# How a nanobody meets a YdhG-like protein

The starting design is a nanobody that rests all three CDR loops against a YdhG-like domain-containing protein from Actinomycetes. Every structure and binding effect here is computed, and none has been tested by experiment.

Target sequence: MATRIAEPGEPIIEFFADWLDGISNPTNRAIAERILAWVHEEFPDLGYRFAWKQPMFTHHGTFIIGFSPATNHISFAPERAGIVKWEPQLKQRGLSYGKMMVRLPWDQPIPFDLLRDVIAFNIDDKRDVTSFWRK

Starting nanobody: QVQLVESGGGLVQAGGSLRLSCAASGITDNTFLLGWYRQAPGKERELVAGILGIFETTYYADSVKGRFTISRDNAKNTVYLQMNSLKPEDTAVYYCAAIEDPDGEYVYWGQGTQVTVSS

Predicted structure:
């Protein structure tokens, strides 16, 4: 499956338009759009790409965070280390999570403060990582 | 060191079913995709099905959607491909693959297992 990488300055919503169109519920689609726009506004130095039908954000080529929609939630994936780092906060907030991803119900407010902390941590923690994943 | 060992191939009549297994070792939680490719004679190797580790989700090629099911047993570190409603065009060598990155630059392959579907 071919990875599609955004050029600098490419509008993020247009870049992910086909992905957004795949979210059939229009309220959920608007939430997903808000999340993408928010990440780009808060972290304008992140690159973004479309890989294996999912949005992924990178910093100097290394993975920072990805998103995957489902019927009742949108998941974010911060790598295993991100799950381990933030697990106490995930429990405190009552969020459902698996080994590699956190589920954000569409019908609850999106925890942008958590997302900010997760993304900022990965950017700093991976500042010297040159591979796509942590090693 | 990554090692992938396939089993379960064989000869089966069209309409039949077959289950492939891949015993995986040396893979990490960050393996981007663990799954199955296939290659028919004279054709390029193509992705059939995979588990995207970072999202814990599955991918299927359009040609197998609804007929094939990929699954994983984390306790045994084994991935399975259940192939139902097999067609002669499914005849190929099936390879287990572990892909480390979304660009596919670092791929580990098993040795392959032959699947032959007779009419």
């Amino acid at each position: 499956m071919a990875t599609r990488i955004a050029e600098p300055g490419e509008p993020i919503i247009e870049f992910f338009a086909d992905w957004l169109d795949g979210i059939s519920n229009p309220t959920n689609r608007a939430i997903a759009e808000r999340i993408l726009a928010w990440v780009h506004e808060e972290f304008p130095d992140l690159g973004y790409r479309f890989a294996w039908k999912q949005p992924m954000f990178t910093h100097h080529g290394t993975f920072i965070i990805g998103f995957s929609p489902a019927t009742n939630h949108i998941s974010f994936a911060p790598e295993r280390a991100g799950i381990v780092k933030w697990e106490p906060q995930l429990k405190q907030r009552g969020l459902s999570y698996g080994k590699m991803m956190v589920r954000l119900p569409w019908d609850q407010p999106i925890p942008f403060d958590l997302l900010r902390d997760v993304i900022a941590f990965n950017i700093d923690d991976k500042r010297d990582v040159t591979s796509f994943w942590r090693k | 060191q990554v090692q992938l060992v396939e089993s379960g191939g064989g000869l089966v009549q069209a309409g039949g079913s077959l289950r492939l297994s891949c015993a995986a070792s040396g893979i990490t939680d960050n393996t981007f995709l663990l799954g199955w490719y296939r290659q028919a004679p004279g054709k390029e190797r193509e992705l059939v099905a995979g588990i995207l580790g970072i999202f814990e989700t599955t991918y299927y090629a359009d040609s197998v959607k609804g007929r094939f099911t990929i699954s994983r047993d984390n306790a045994k570190n084994t991935v399975y491909l259940q192939m139902n409603s097999l067609k002669p065009e499914d005849t190929a060598v099936y390879y287990c693959a572990a892909i480390e990155d979304p660009d596919g630059e670092y791929v580990y392959w098993g040795q392959g297992t032959q699947v032959t579907v007779s009419s």

Numbering is sequential along each chain, with no antibody scheme. The binder's Phe32, Leu33, Leu47 and Leu52 gather around target Trp52, while its Phe55 lies across the target's strands. All three loops touch target Trp133. Each variant is made from and compared with the baseline, the best design so far.

## Around target Trp52 and Trp133

What happens with N30R/F32L, given that Asn30 makes a backbone hydrogen bond to target Trp133 and Phe32 touches target Trp52, Met56 and Trp133? Computed binding goes down. The hydrogen bond and the Met56 contact disappear, and binder Leu47 leaves Trp52, losses that may explain the result in this setting.

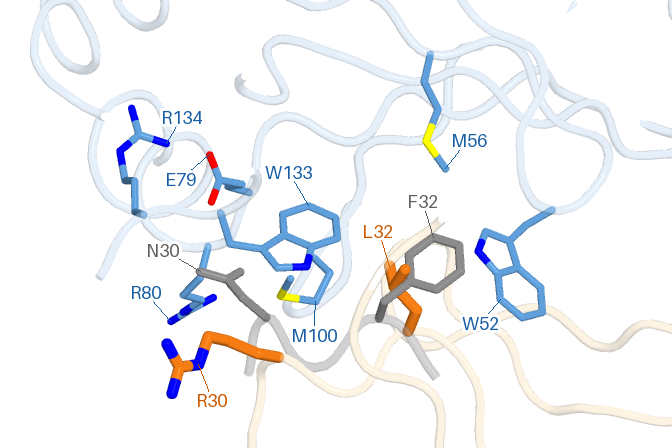
N30R/F32L near target Trp52 and Trp133, with old side chains gray, new ones orange and target residues blue. Here and below, any dashes link polar atoms that lie close in one sampled model; the discussion ignores those that don't recur across predictions.

How does L52V/D103Y fare, when Leu52 meets target Trp52 and Asp103 bonds to target Thr3 and Arg49? It is far inferior by the score, and no reliable pose emerges. Shorter packing reach or the missing negative charge could be responsible.

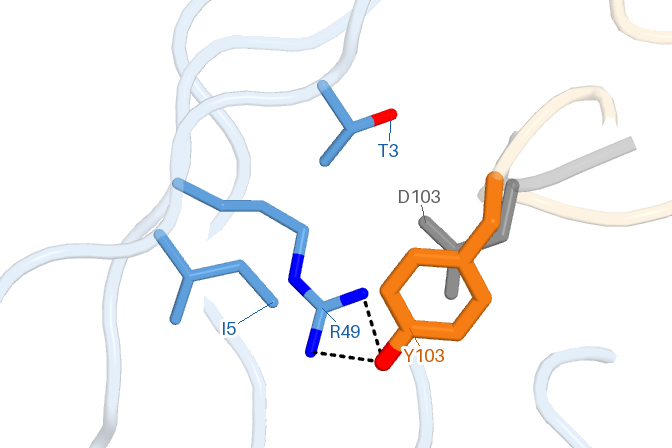
D103Y beside target Thr3, Ile5 and Arg49.

What about N30R/L33A, replacing the asparagine on target Trp133 and a leucine on target Trp52? Computed binding is about level, so the baseline stays. Arg30 keeps the backbone bond and reaches target Arg134 and Lys135, while Ala33 still touches Trp52, suggesting that a methyl group suffices there.

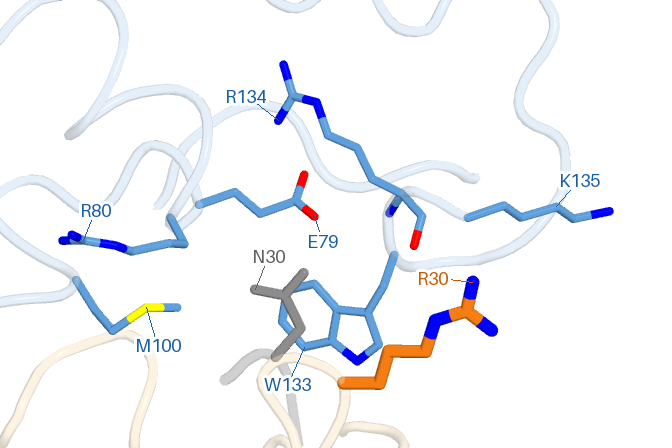
N30R beside target Trp133, Arg134 and Lys135.

And L33A/I99M/E100G, where Leu33 touches target Trp52, Ile99 has no steady partner and Glu100's backbone bonds to target Trp133? This variant is predicted to bind more tightly and becomes the baseline. Met99 joins Ala33 on Trp52, and Gly100 keeps the bond, which needs no side chain. Binder Thr31 and Ile54 gain contacts as Asp29 and Asn30 lose theirs. Repacking may help, but no single change can take the credit.

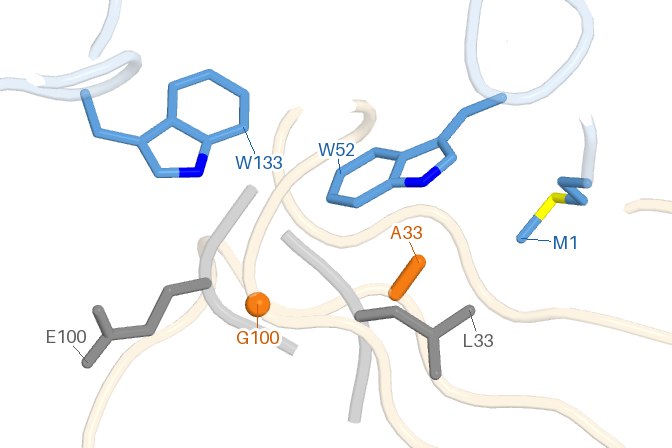
E100G and L33A near target Trp52 and Trp133.

## The strand surface and neighboring loops

What follows from T31S/F55L/T57S, with Thr31 on target Trp133, Phe55 across the strands and Thr57 grazing target Ser68? The changes are predicted to impair binding. Ser31 keeps its contact and Ser57 bonds to target Gln54, but Leu55 misses target Met56 and Gly66, and binder Glu56 loses its bonds to the target backbone. Leucine probably covers this surface less well than a flat ring.

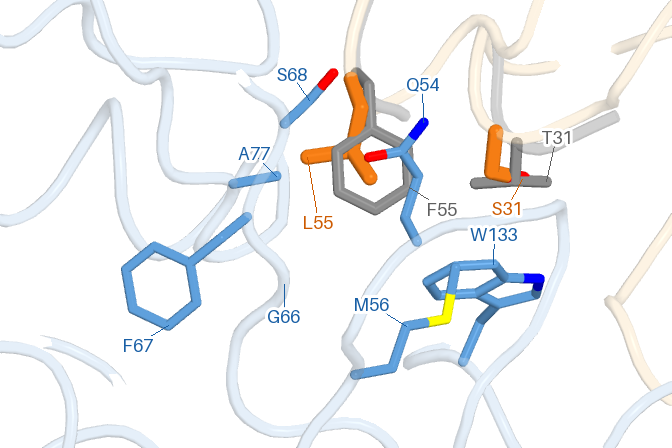
F55L and T31S with target Met56, Phe67 and Trp133.

Does N30S/M99I/G100E matter, with Asn30 brushing target Lys99 and Met100, Met99 on target Trp52 and Gly100 bonded to target Trp133? Predicted binding hardly moves, and the baseline stands. Ile99 and Glu100 preserve their predecessors' contacts, which may explain the tie, although binder Glu56 again loses its bonds to the target backbone.

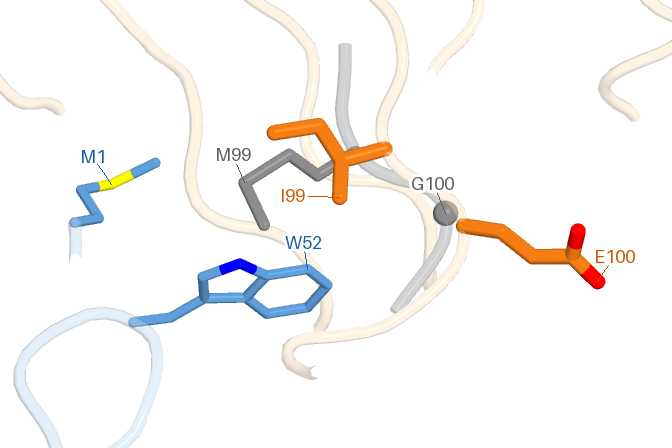
G100E and M99I near target Met1 and Trp52.

What does F32L/G53L do, now that Phe32 only skims target Trp52 and Gly53 only skims target Met100? Computed binding goes up, and both changes are carried forward. Leu32 nestles against target Trp52 and Trp133, while Leu53 finds no steady partner. Binder Asp29 regains a salt bridge to target Lys99, and Asn30 its backbone bond, so CDR1 seems better seated.

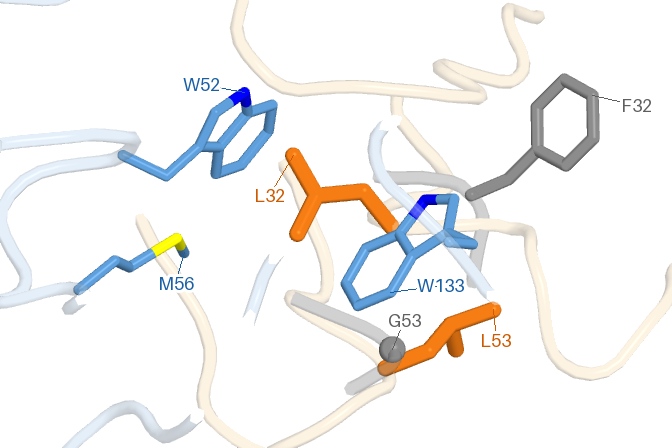
F32L/G53L with target Trp52, Met56 and Trp133.

## CDR2 and CDR3 against the target

How does D101S/D103S compare, when Asp101 grazes target Trp133 and Asp103 pairs with target Arg49? It is predicted to bind more weakly. Ser101 has no steady contact and Ser103 scarcely reaches target Thr3. The lost salt bridge, which neutral serine cannot supply, is a plausible cost.

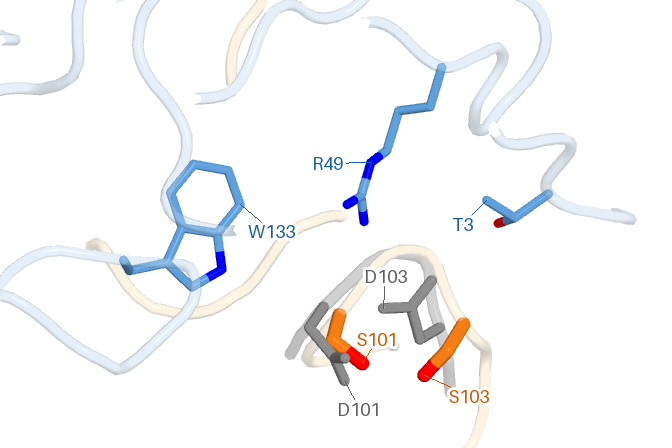
D101S/D103S with target Thr3, Arg49 and Trp133.

What comes of L52S/F55P, replacing a leucine on target Trp52 and the ring on the strands? Computed binding drops sharply, and the binder cannot be placed with confidence. Both changes remove hydrophobic surface, and proline may also distort the loop.

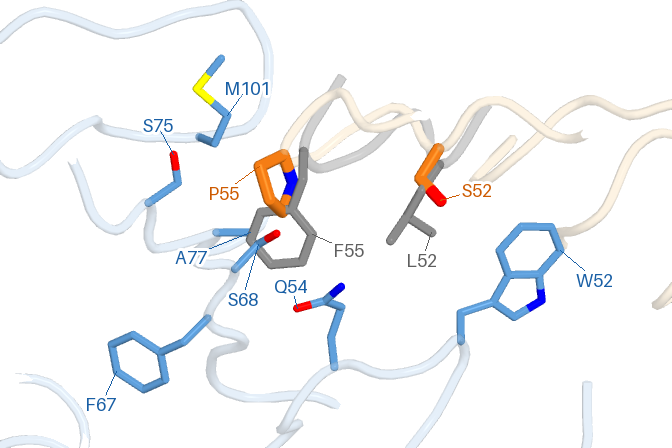
L52S/F55P laid onto the baseline's pose, near target Trp52 and Phe67.

Where does Y59M/G100L/D103V land, given Tyr59 on target Met1 and Lys53, Gly100 bonded to target Trp133 and Asp103 paired with target Arg49? It is inferior by the score. Met59 trades Met1 for target Trp52, Leu100 keeps the backbone bond, and Val103 merely brushes Arg49. Losing the charge or the aromatic ring may contribute.

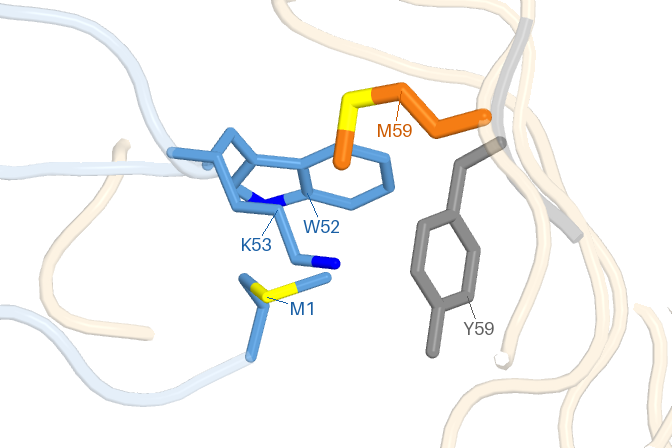
Y59M beside target Met1, Trp52 and Lys53.

What of G100V/D101E, at one position that bonds to target Trp133 and another that grazes it? The variant is roughly equal by the score and is not kept. Val100 retains the bond and Glu101 reaches target Phe132. Binder Asp103 loses its salt bridge, which gains here and elsewhere perhaps offset.

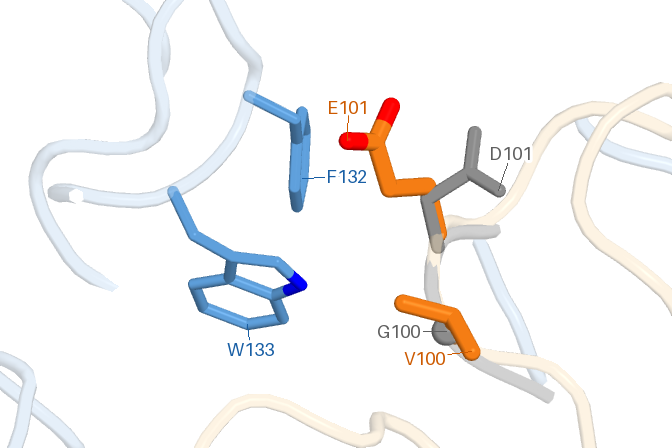
G100V/D101E beside target Phe132 and Trp133.

## The target's chain ends and strands

What is the effect of N30M/Y59T, when Asn30 bonds to target Trp133 and Arg134, and Tyr59 rests on target Met1 and Lys53? It is predicted to impair binding. Met30 holds Trp133 but loses the Arg134 bond, and Thr59 hardly reaches Lys53. Threonine is probably too short to stand in for tyrosine, though neither change is isolated.

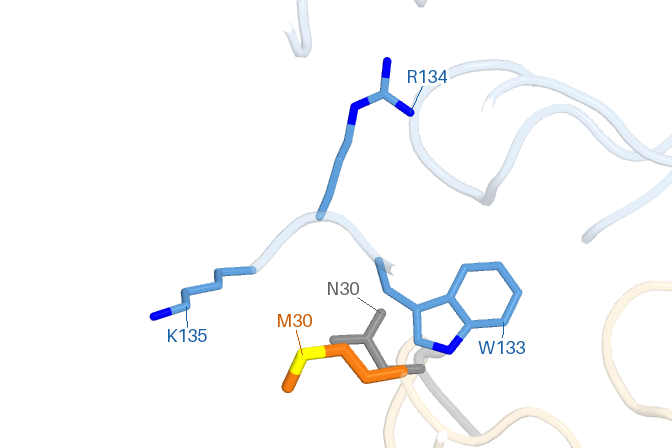
N30M beside target Trp133, Arg134 and Lys135.

How about F55L/T57I, changing the ring on the strands and the threonine near target Ser68? Computed binding goes down. Ile57 gains target Gln54, but Leu55 gives up target Gly66, Ser75 and Phe76, again suggesting that broad coverage matters.

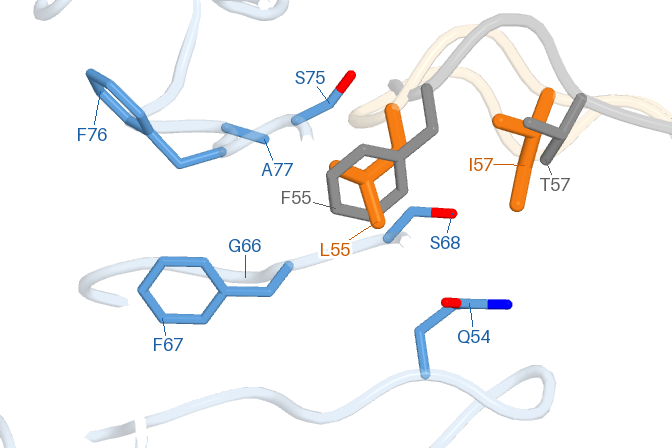
F55L/T57I with target Gln54, Gly66, Ser75 and Phe76.

And if the same ring is changed alongside the aspartate skimming target Trp133, as F55L/D101Q? The variant is predicted to bind far more weakly. With no dependable pose, contacts cannot explain why the drop exceeds those of the other Leu55 variants.

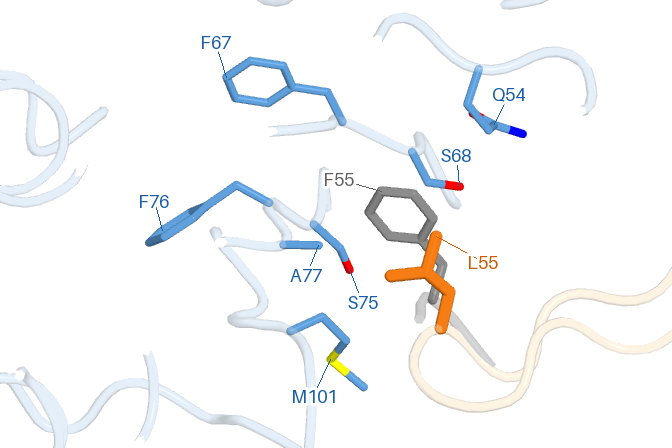
F55L laid onto the baseline's pose, near target Gln54, Phe67 and Ala77.

What does P102Y/D103T bring, given that Pro102 touches target Thr3, Ala51 and Phe132, and Asp103 pairs with target Arg49? It is far inferior by the score, with an uncertain pose. Proline's rigid ring may shape CDR3, and threonine cannot replace aspartate's charge.

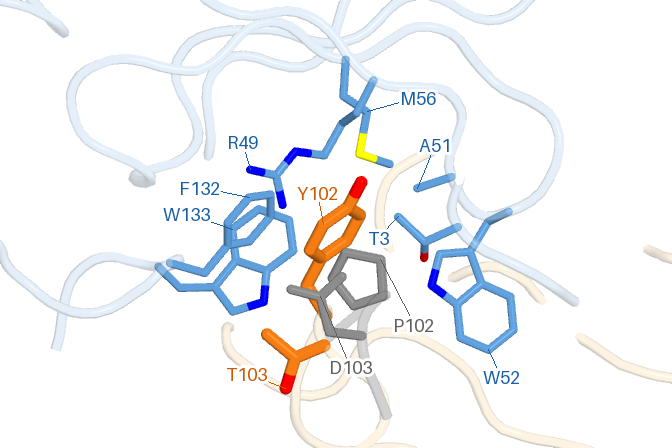
P102Y/D103T among target Thr3, Arg49, Ala51 and Phe132.

## Back at the target's tryptophans

How does N30R/M99I fare, with Asn30 bonded to target Trp133 and Arg134, and Met99 on target Trp52? It is superior by the score and becomes the baseline. Ile99 stays on Trp52, while Arg30 keeps Trp133 and exchanges the Arg134 bond for contact with target Lys135. Arginine's reach may help, but the earlier Arg30 variants bring no gain, so any benefit seems to depend on its neighbors.

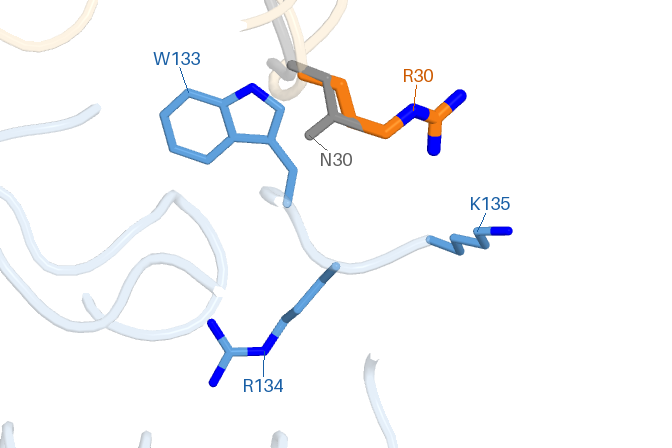
N30R with target Trp133, Arg134 and Lys135.

What results from A33L/G100D, with Ala33 on target Trp52 and Gly100 bonded to target Trp133? Computed binding falls steeply. Both contacts survive, and CDR3 gains hydrogen bonds, but binder Ile54 loses target Ala77 and Met100, and Phe55 loses target Ser75. The larger side chains may shift the binder, although the contacts do not fully explain so large a fall.

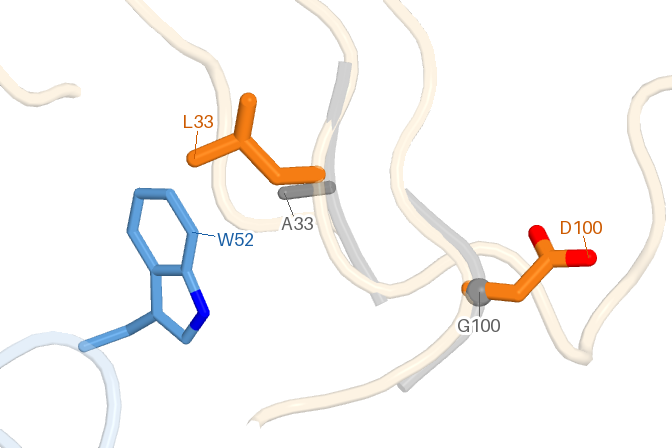
A33L/G100D near target Trp52.

## The whole interface

The best design carries N30R/F32L/L33A/G53L/E100G, with position 99 back at isoleucine. It is far superior to the start by the score, and its interface is predicted with confidence.

Final nanobody: QVQLVESGGGLVQAGGSLRLSCAASGITDRTLALGWYRQAPGKERELVAGILLIFETTYYADSVKGRFTISRDNAKNTVYLQMNSLKPEDTAVYYCAAIGDPDGEYVYWGQGTQVTVSS

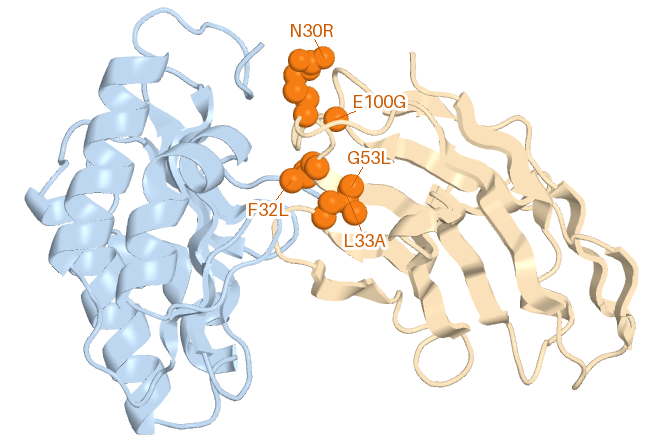
The final complex, with the target pale blue, the binder pale orange and side chains that differ from the start as orange spheres.

The predictions favor an aliphatic cradle for target Trp52, built from binder Leu32, Ala33, Leu47, Leu52 and Ile99. They favor aromatic rings at binder position 55, across the strands, and at 59, against target Met1 and Lys53. Target Trp133 takes backbone bonds from binder positions 30 and 100, which accept several side chains, with arginine and glycine in the best combination. Binder Pro102 sits against target Ala51 and Phe132, while the acidic Asp29 and Asp103 meet target Lys99 and Arg49.

The changes to avoid, though each is seen only in combination, are shrinking binder Leu52, replacing Phe55, Tyr59 or Pro102, neutralizing Asp103, and pairing leucine at 33 with aspartate at 100.